Substitutions in a nanobody against a PqqD family peptide chaperone

The target was an HPr-rel-A system PqqD family peptide chaperone from a Planctomycetota bacterium, possibly one domain of the full protein: MQSLKKRSDLLVEEIEDEVVIYDPRTHRVHHLNPMASIIWELFDVSVSPQEIVKEIVEALKTDSSTVEKDVQETLKHLQERGLLE

The starting binder was a 126-residue nanobody: QVQLVESGGGLVQAGGSLRLSCAASGRTSGINAMGWFRQAQGKEREFVATINLSSGSTYYTNSVKGRFTISRDDATNTVYLQMNSLKPEDTAIYYCAALVPISRDSPFFWDYEPYWGQGTQVTVSS

Computed backbone of the complex, before any changes:
Amino acid sequence: MQSLKKRSDLLVEEIEDEVVIYDPRTHRVHHLNPMASIIWELFDVSVSPQEIVKEIVEALKTDSSTVEKDVQETLKHLQERGLLE
Amino acid sequence: QVQLVESGGGLVQAGGSLRLSCAASGRTSGINAMGWFRQAQGKEREFVATINLSSGSTYYTNSVKGRFTISRDDATNTVYLQMNSLKPEDTAIYYCAALVPISRDSPFFWDYEPYWGQGTQVTVSS
């Protein structure tokens, strides 16, 4: 139900176009590539995965099925690392 | 497995310069990047600068660009932070970090385990 919210205890920095996250629970650093960083930033507006896909497709004018795959893969990896609550 | 020893901190007047050093020892062959973070009193630790040890690429937080330079000595596993035009807001404990890759099973994410030094105090007086 609330599984698509960023954890509030993460230390997040933006270096150039890429997000770097320090997780104080696991003591790990996650470095996101440019596409994953865009997806991560769109969670700030409490959007659904479908809305994230729509925003990226409109902004980049690219194939929606490719963007959908990238969004789903990124969400899978965020959840596996425990970065969403 | 990786030990980091910082040095070079101290008290300096605004406009002055300091050079921080970080020597890595132990199992250093796995280190992908080294860098500097800082933590001012009452604030969270923030990124300052990093250098990729294979490519030599450097990255800086915006507030230090043009004033700080990160570099390395290939022979000694030592990374330096040259800090010029120091300001009172640069006052912090400066921590060296070494990033060791854990896995790279995704084109979207790199996961690292950070190793930290004990920190060195930098105090910039007005």

Residues are numbered sequentially along each chain, without an antibody numbering scheme. None of these binders was made or assayed, so every structure and binding effect is a prediction.

The site combined target strands with a helical face. The binder's CDR3 ran along one strand, where its Phe108, Trp110 and Tyr112 made backbone hydrogen bonds with the target's Asn33, His31 and Val29, respectively. The binder's Phe108 and Phe109 reached toward the helix bearing Asp70, Glu73, His77 and Arg81, while its framework Phe47 and CDR2 Tyr59 lay near the target's Ile15. Each step below altered the current lead, meaning the best design so far, and was compared with it.

The first step combined P107Q, F109D and Y112W, and predicted affinity decreased sharply. No reliable bound arrangement emerged. In the starting binder, Phe109 had nestled among the target's Leu32, Ala36, Thr74, His77, Leu78 and Arg81. Burying a charged aspartate there would probably be costly, although the other CDR3 changes could also have contributed.

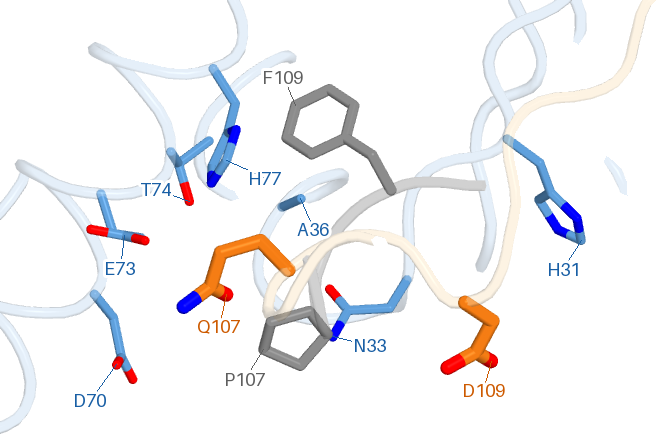
F109D and P107Q, with the variant laid onto the earlier pose, near target Asn33, Thr74 and His77; in the close-ups, old side chains are gray, new ones orange and target residues blue. Only one of the repeated predictions is pictured each time, with dashes for its possible hydrogen bonds; only those that persist from model to model count as bonds in the text.

D111E, tried alone, was predicted to be severely damaging. The binder's Asp111 had formed a hydrogen bond with the target's His30 and a salt bridge with its Arg81, whereas the variant could not be placed with confidence. Glutamate keeps the charge but adds a methylene group, which suggests that the reach of this side chain mattered.

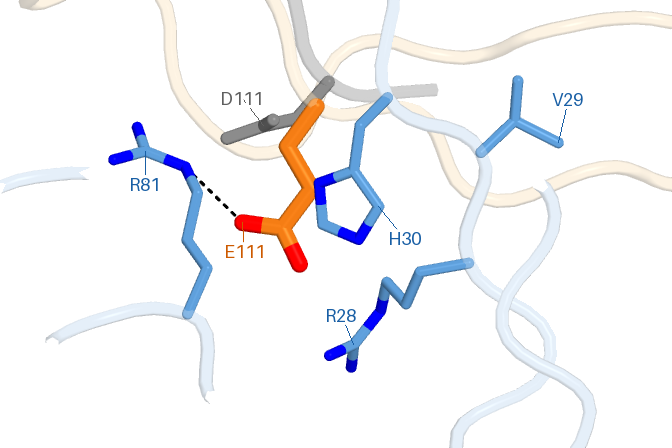
D111E beside target His30 and Arg81.

W110N was expected to enhance affinity, and it entered the current lead. Asparagine kept the backbone hydrogen bond to the target's His31 but gave up the tryptophan's packing against His31 and Asn33. Elsewhere, the binder's Phe37 met the target's Tyr22 and its Tyr112 settled against Val29, while its Ser106 lost a hydrogen bond to His77. The smaller residue may have let the loop seat differently, but these mixed changes do not clearly explain the gain.

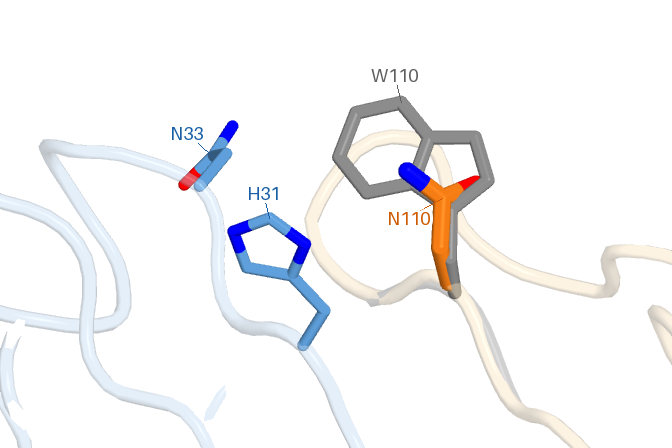
W110N beside target His31 and Asn33.

With P114D, predicted affinity hardly moved, and proline stayed. The binder's Pro114 had rested against the target's His27. Aspartate, which has the backbone NH that proline lacks, added a main-chain hydrogen bond to His27 and touched Val29. The loss of a neighboring salt bridge, between binder Glu113 and target Arg28, may have offset this.

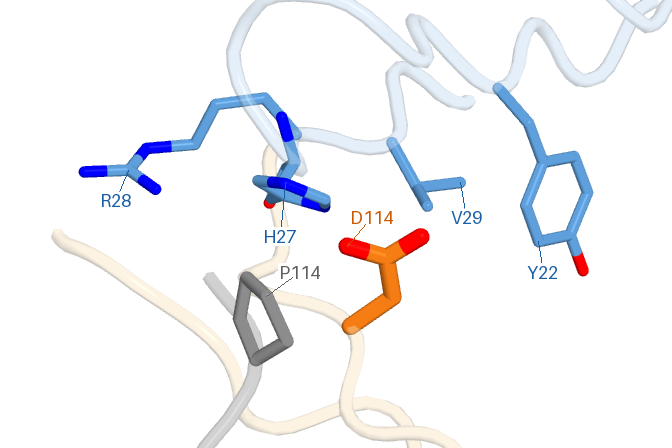
P114D near target His27, Arg28 and Val29.

Together, I102P, D105G and F108L were expected to reduce affinity greatly. The binder's Ile102 had lain against the target's Arg28, its Asp105 had paired with Arg81, and its Phe108 had covered the patch from Asn33 to Glu73. No dependable complex was obtained. Proline and glycine both alter a loop's preferred shape, but the loss cannot be assigned to any one substitution.

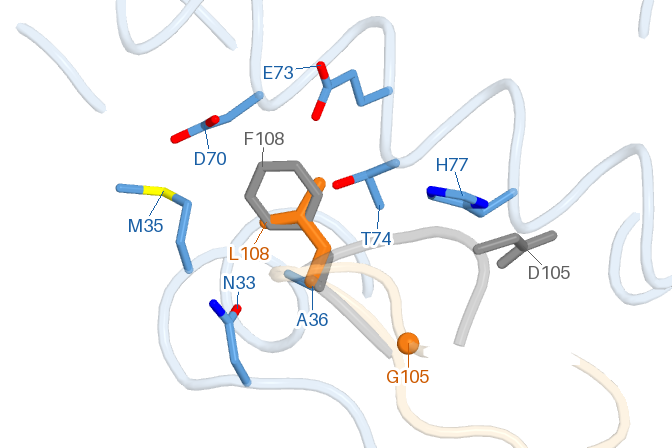
F108L and D105G with target Asn33, Asp70, Glu73 and His77.

Next came E113Q, for which predicted affinity decreased. The binder's Glu113 had formed a salt bridge with the target's Arg28, whereas glutamine only grazed His27 and Arg28. Because the two side chains are nearly the same size, the negative charge was probably the useful feature.

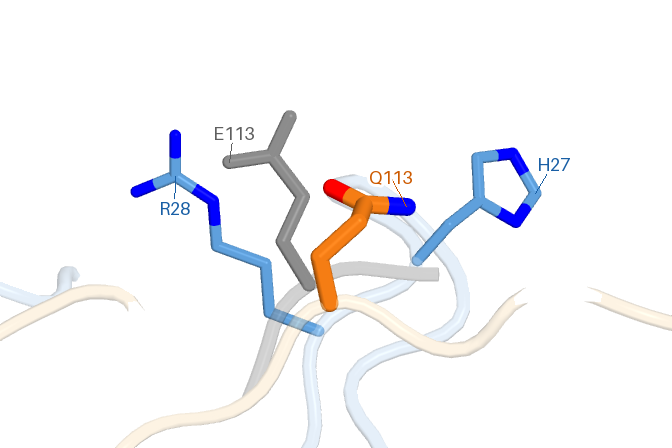
E113Q beside target His27 and Arg28.

The combination of S106Q, N110P and Y112S was predicted to be highly damaging, and it gave no trustworthy pose. In the current lead, these binder positions had contacted the target's His77, His31 and Val29, respectively. Proline cannot donate a backbone hydrogen bond and may have broken the strand pairing at His31, though the other substitutions were not tested separately here.

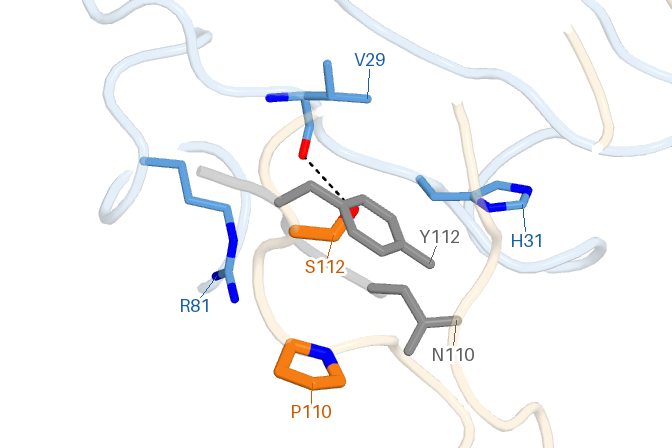
Y112S and N110P near target Val29 and His31.

Y59V, in CDR2, was predicted to be tolerated without benefit and was not kept. By this stage the binder's Tyr59 had no consistent contact with the target. Valine touched the target's Glu13 and Ile15, but this peripheral packing apparently added little.

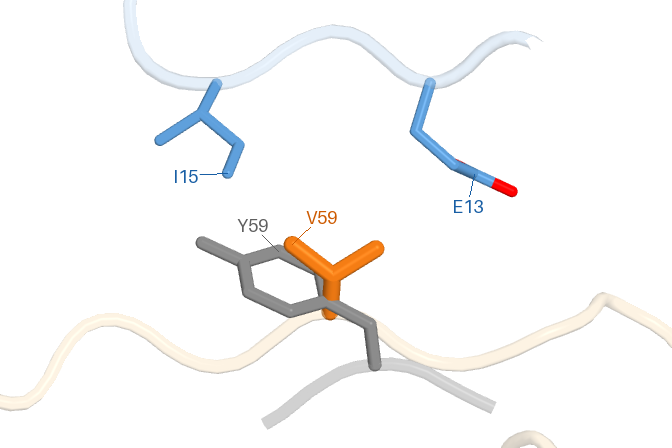
Y59V beside target Glu13 and Ile15.

When D111L, Y112D and P114R were introduced together, predicted affinity fell steeply. The binder shifted its position and made new contacts: its Arg114 formed a salt bridge with the target's Glu13 and lay against Tyr22 and Val29, and its Asp112 hydrogen-bonded to His31. However, Asp112 lacked the tyrosine's packing on Val29, and Leu111 could only rest against His30 and Arg81, without the aspartate's hydrogen bond or salt bridge. That loss fits the sensitivity seen with D111E, although this step did not isolate it.

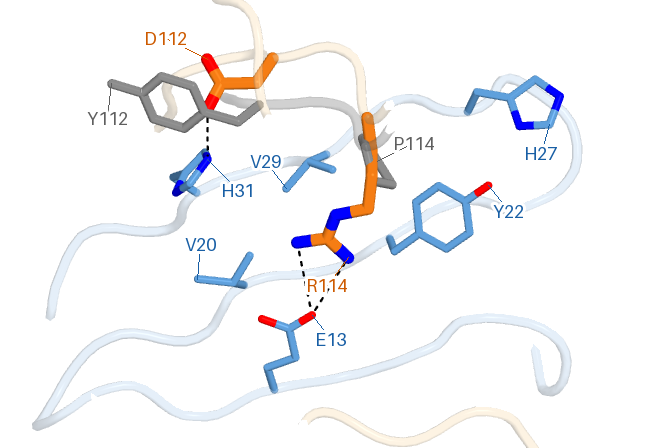
P114R and Y112D, with the old binder laid onto the new pose, near target Glu13, Tyr22, Val29 and His31.

A step with S106D, F109Y and E113R was expected to reduce affinity substantially. With no credible bound model, the reasons can only be inferred from the old contacts. Arginine at binder position 113 would face the target's Arg28, replacing attraction with repulsion. Tyrosine at 109 would bring a hydroxyl toward Leu32 and Leu78, and aspartate at 106 would add a charge beside His77.

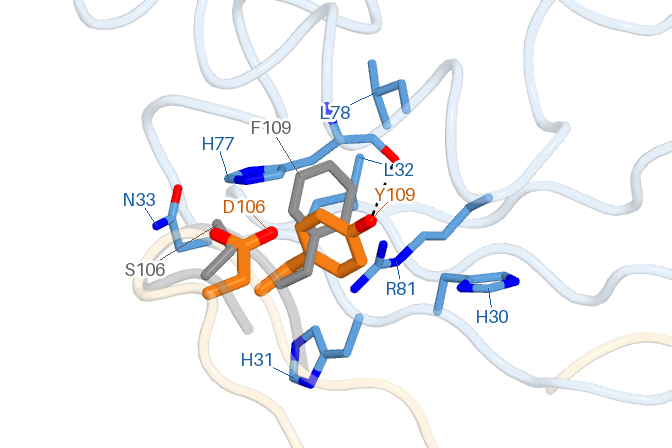
F109Y and S106D near target Leu32, His77, Leu78 and Arg81.

For D105L, F108S and Y112S, predicted affinity dropped far below that of the current lead, and the binder's placement was uncertain. Leucine removed the charge that had paired with the target's Arg81, while also ending a like-charge approach to Glu80. The serines removed rings that had covered the target's Asn33 region and Val29. Any of these losses may have mattered.

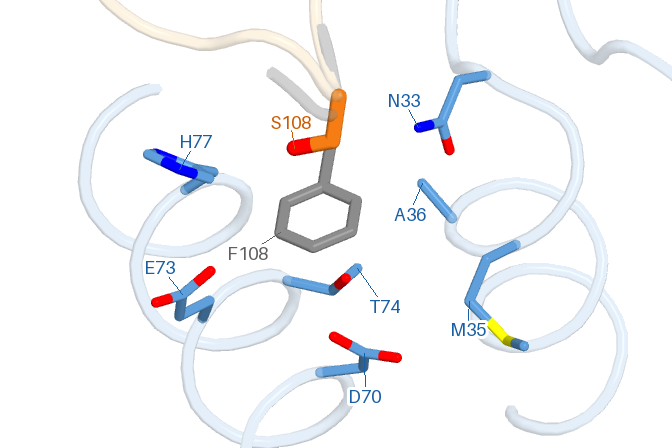
F108S among target Asn33, Met35, Ala36, Asp70 and Glu73.

F108H, F109M and N110F were jointly predicted to be damaging. The binder's His108 gained a hydrogen bond to the target's Glu73 but lost the phenylalanine's packing on Met35 and Ala36. Its Met109 still lay against Leu32 and Leu78, touching His30 and no longer Thr74. Its Phe110 kept only the backbone bond to His31. The earlier gain from removing tryptophan makes renewed bulk at 110 one possible cause.

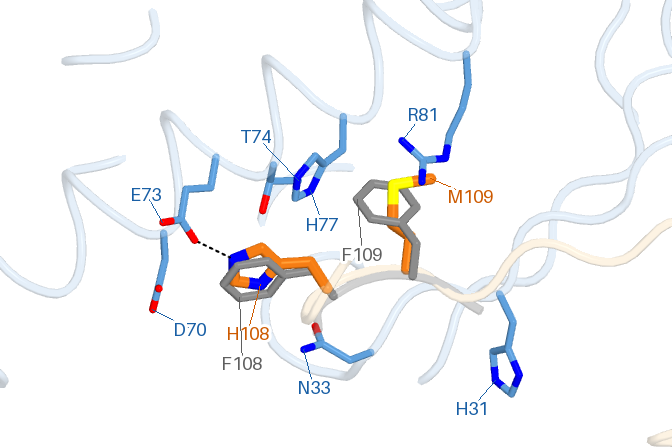
F108H and F109M near target Asp70, Glu73, Thr74 and His77.

S106N left predicted affinity essentially unchanged and was not adopted. Asparagine rested against the target's His77 just as serine had, suggesting room for either small polar side chain.

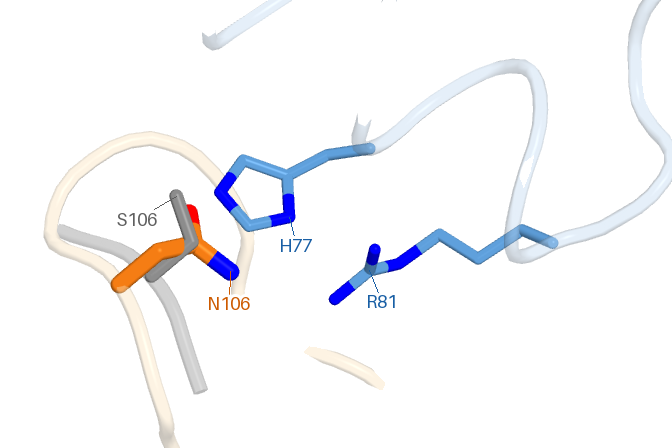
S106N near target His77 and Arg81.

E113W was expected to reduce affinity drastically, and no convincing complex was found. Like glutamine, tryptophan could not form the salt bridge with the target's Arg28. Its bulk may explain why the predicted penalty was greater.

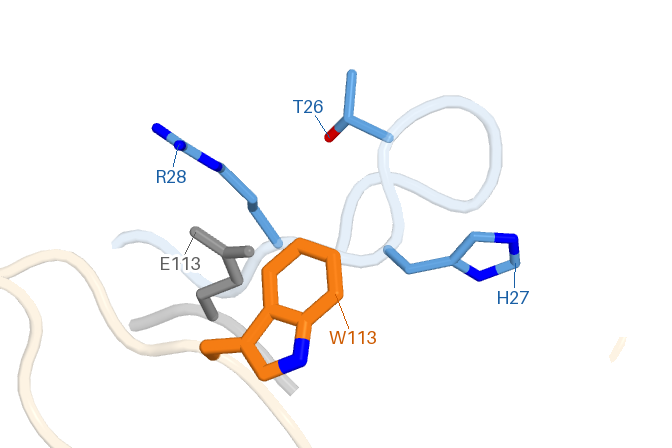
E113W near target Thr26, His27 and Arg28.

P114M was predicted to be advantageous and joined W110N in the current lead. In place of proline's packing on the target's His27, methionine made a backbone hydrogen bond to that residue and lay across Tyr22 and Val29. Aspartate had made the same bond without benefit, so the gain plausibly came from a longer nonpolar side chain that reached Tyr22 while sparing the neighboring salt bridge. The binder's Tyr59 also gained a hydrogen bond to the backbone of the target's Glu14.

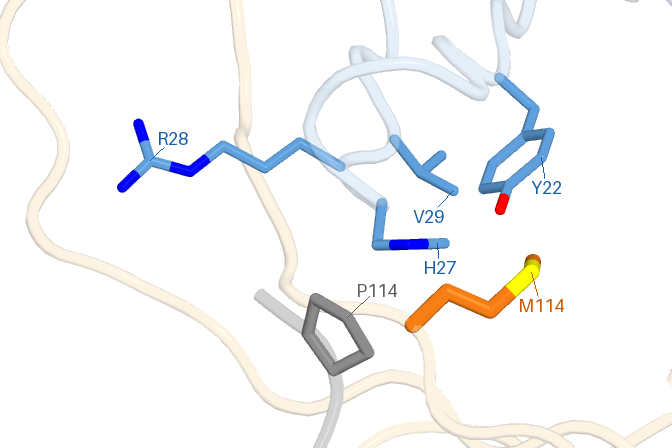
P114M near target Tyr22, His27 and Val29.

Y59F was predicted to be tolerated, with no clear change, so tyrosine remained. Phenylalanine kept the packing on the target's Ile15 but lacked the hydroxyl for bonding to Glu14. That hydrogen bond therefore seemed to contribute little.

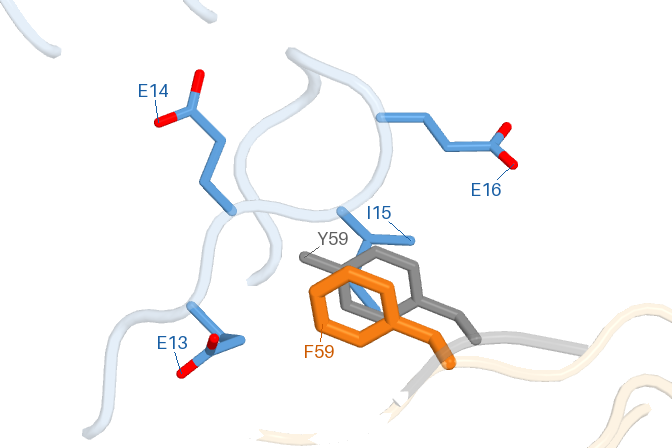
Y59F beside target Glu13, Glu14 and Ile15.

With R104T, F108H and F109M, predicted affinity increased, and all three were kept. The binder's Arg104 had made no lasting contact, whereas Thr104 hydrogen-bonded to the target's Arg81. The binder's His108 retained the backbone bond to Asn33 and added a hydrogen bond to Glu73, while its Met109 kept the packing on Leu32, His77, Leu78 and Arg81 but lost Thr74. The same histidine and methionine had fared worse alongside N110F, before P114M was present. Their effect may depend on context, or R104T may have supplied the gain; no variant separated these possibilities.

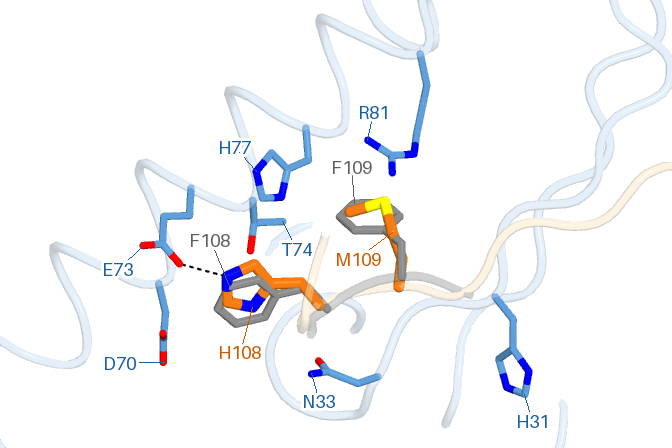
F108H and F109M near target Asn33, Glu73, His77 and Arg81.

This last variant was the best overall. It carried R104T, F108H, F109M, W110N and P114M, had a confidently modelled interface, and was expected to bind far more strongly than the starting nanobody.

Its sequence was: QVQLVESGGGLVQAGGSLRLSCAASGRTSGINAMGWFRQAQGKEREFVATINLSSGSTYYTNSVKGRFTISRDDATNTVYLQMNSLKPEDTAIYYCAALVPISTDSPHMNDYEMYWGQGTQVTVSS

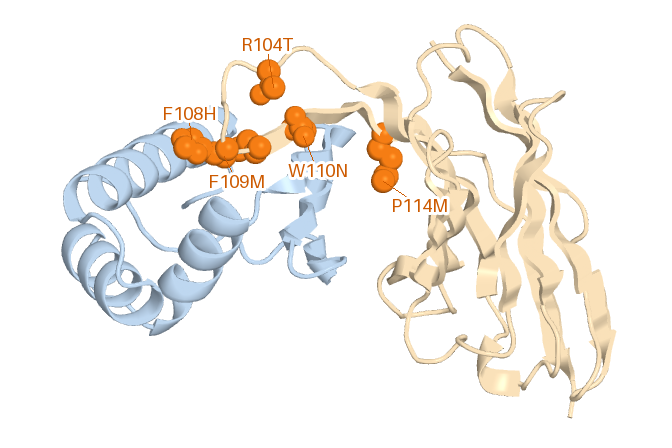
The final complex, with the target pale blue, the binder pale orange and the side chains that differ from the start as orange spheres.

For this target, the predictions favored a CDR3 that paired along the exposed strand, with binder positions 108, 110, 112 and 114 making backbone bonds to the target's Asn33, His31, Val29 and His27. Asparagine was preferred to tryptophan at 110, and methionine suited 114, over the target's Tyr22 and Val29. The favored designs kept tyrosine at 112, phenylalanine or methionine at 109 against the target's Leu32 and Leu78, and phenylalanine or histidine at 108 beside its Glu73.

The clearest side-chain preferences were acidic: aspartate at binder position 111 for the target's His30 and Arg81, and glutamate at 113 for its Arg28. The best design also met Arg81 with its Thr104 and Asp105, while binder positions 59 and 106 accepted modest changes. The predictions argued against lengthening Asp111 or removing the charge of Glu113. Less certainly, because these changes came in groups, they also argued against proline at 110, a charged or hydroxyl-bearing residue at 109, and small side chains at 108 or 112.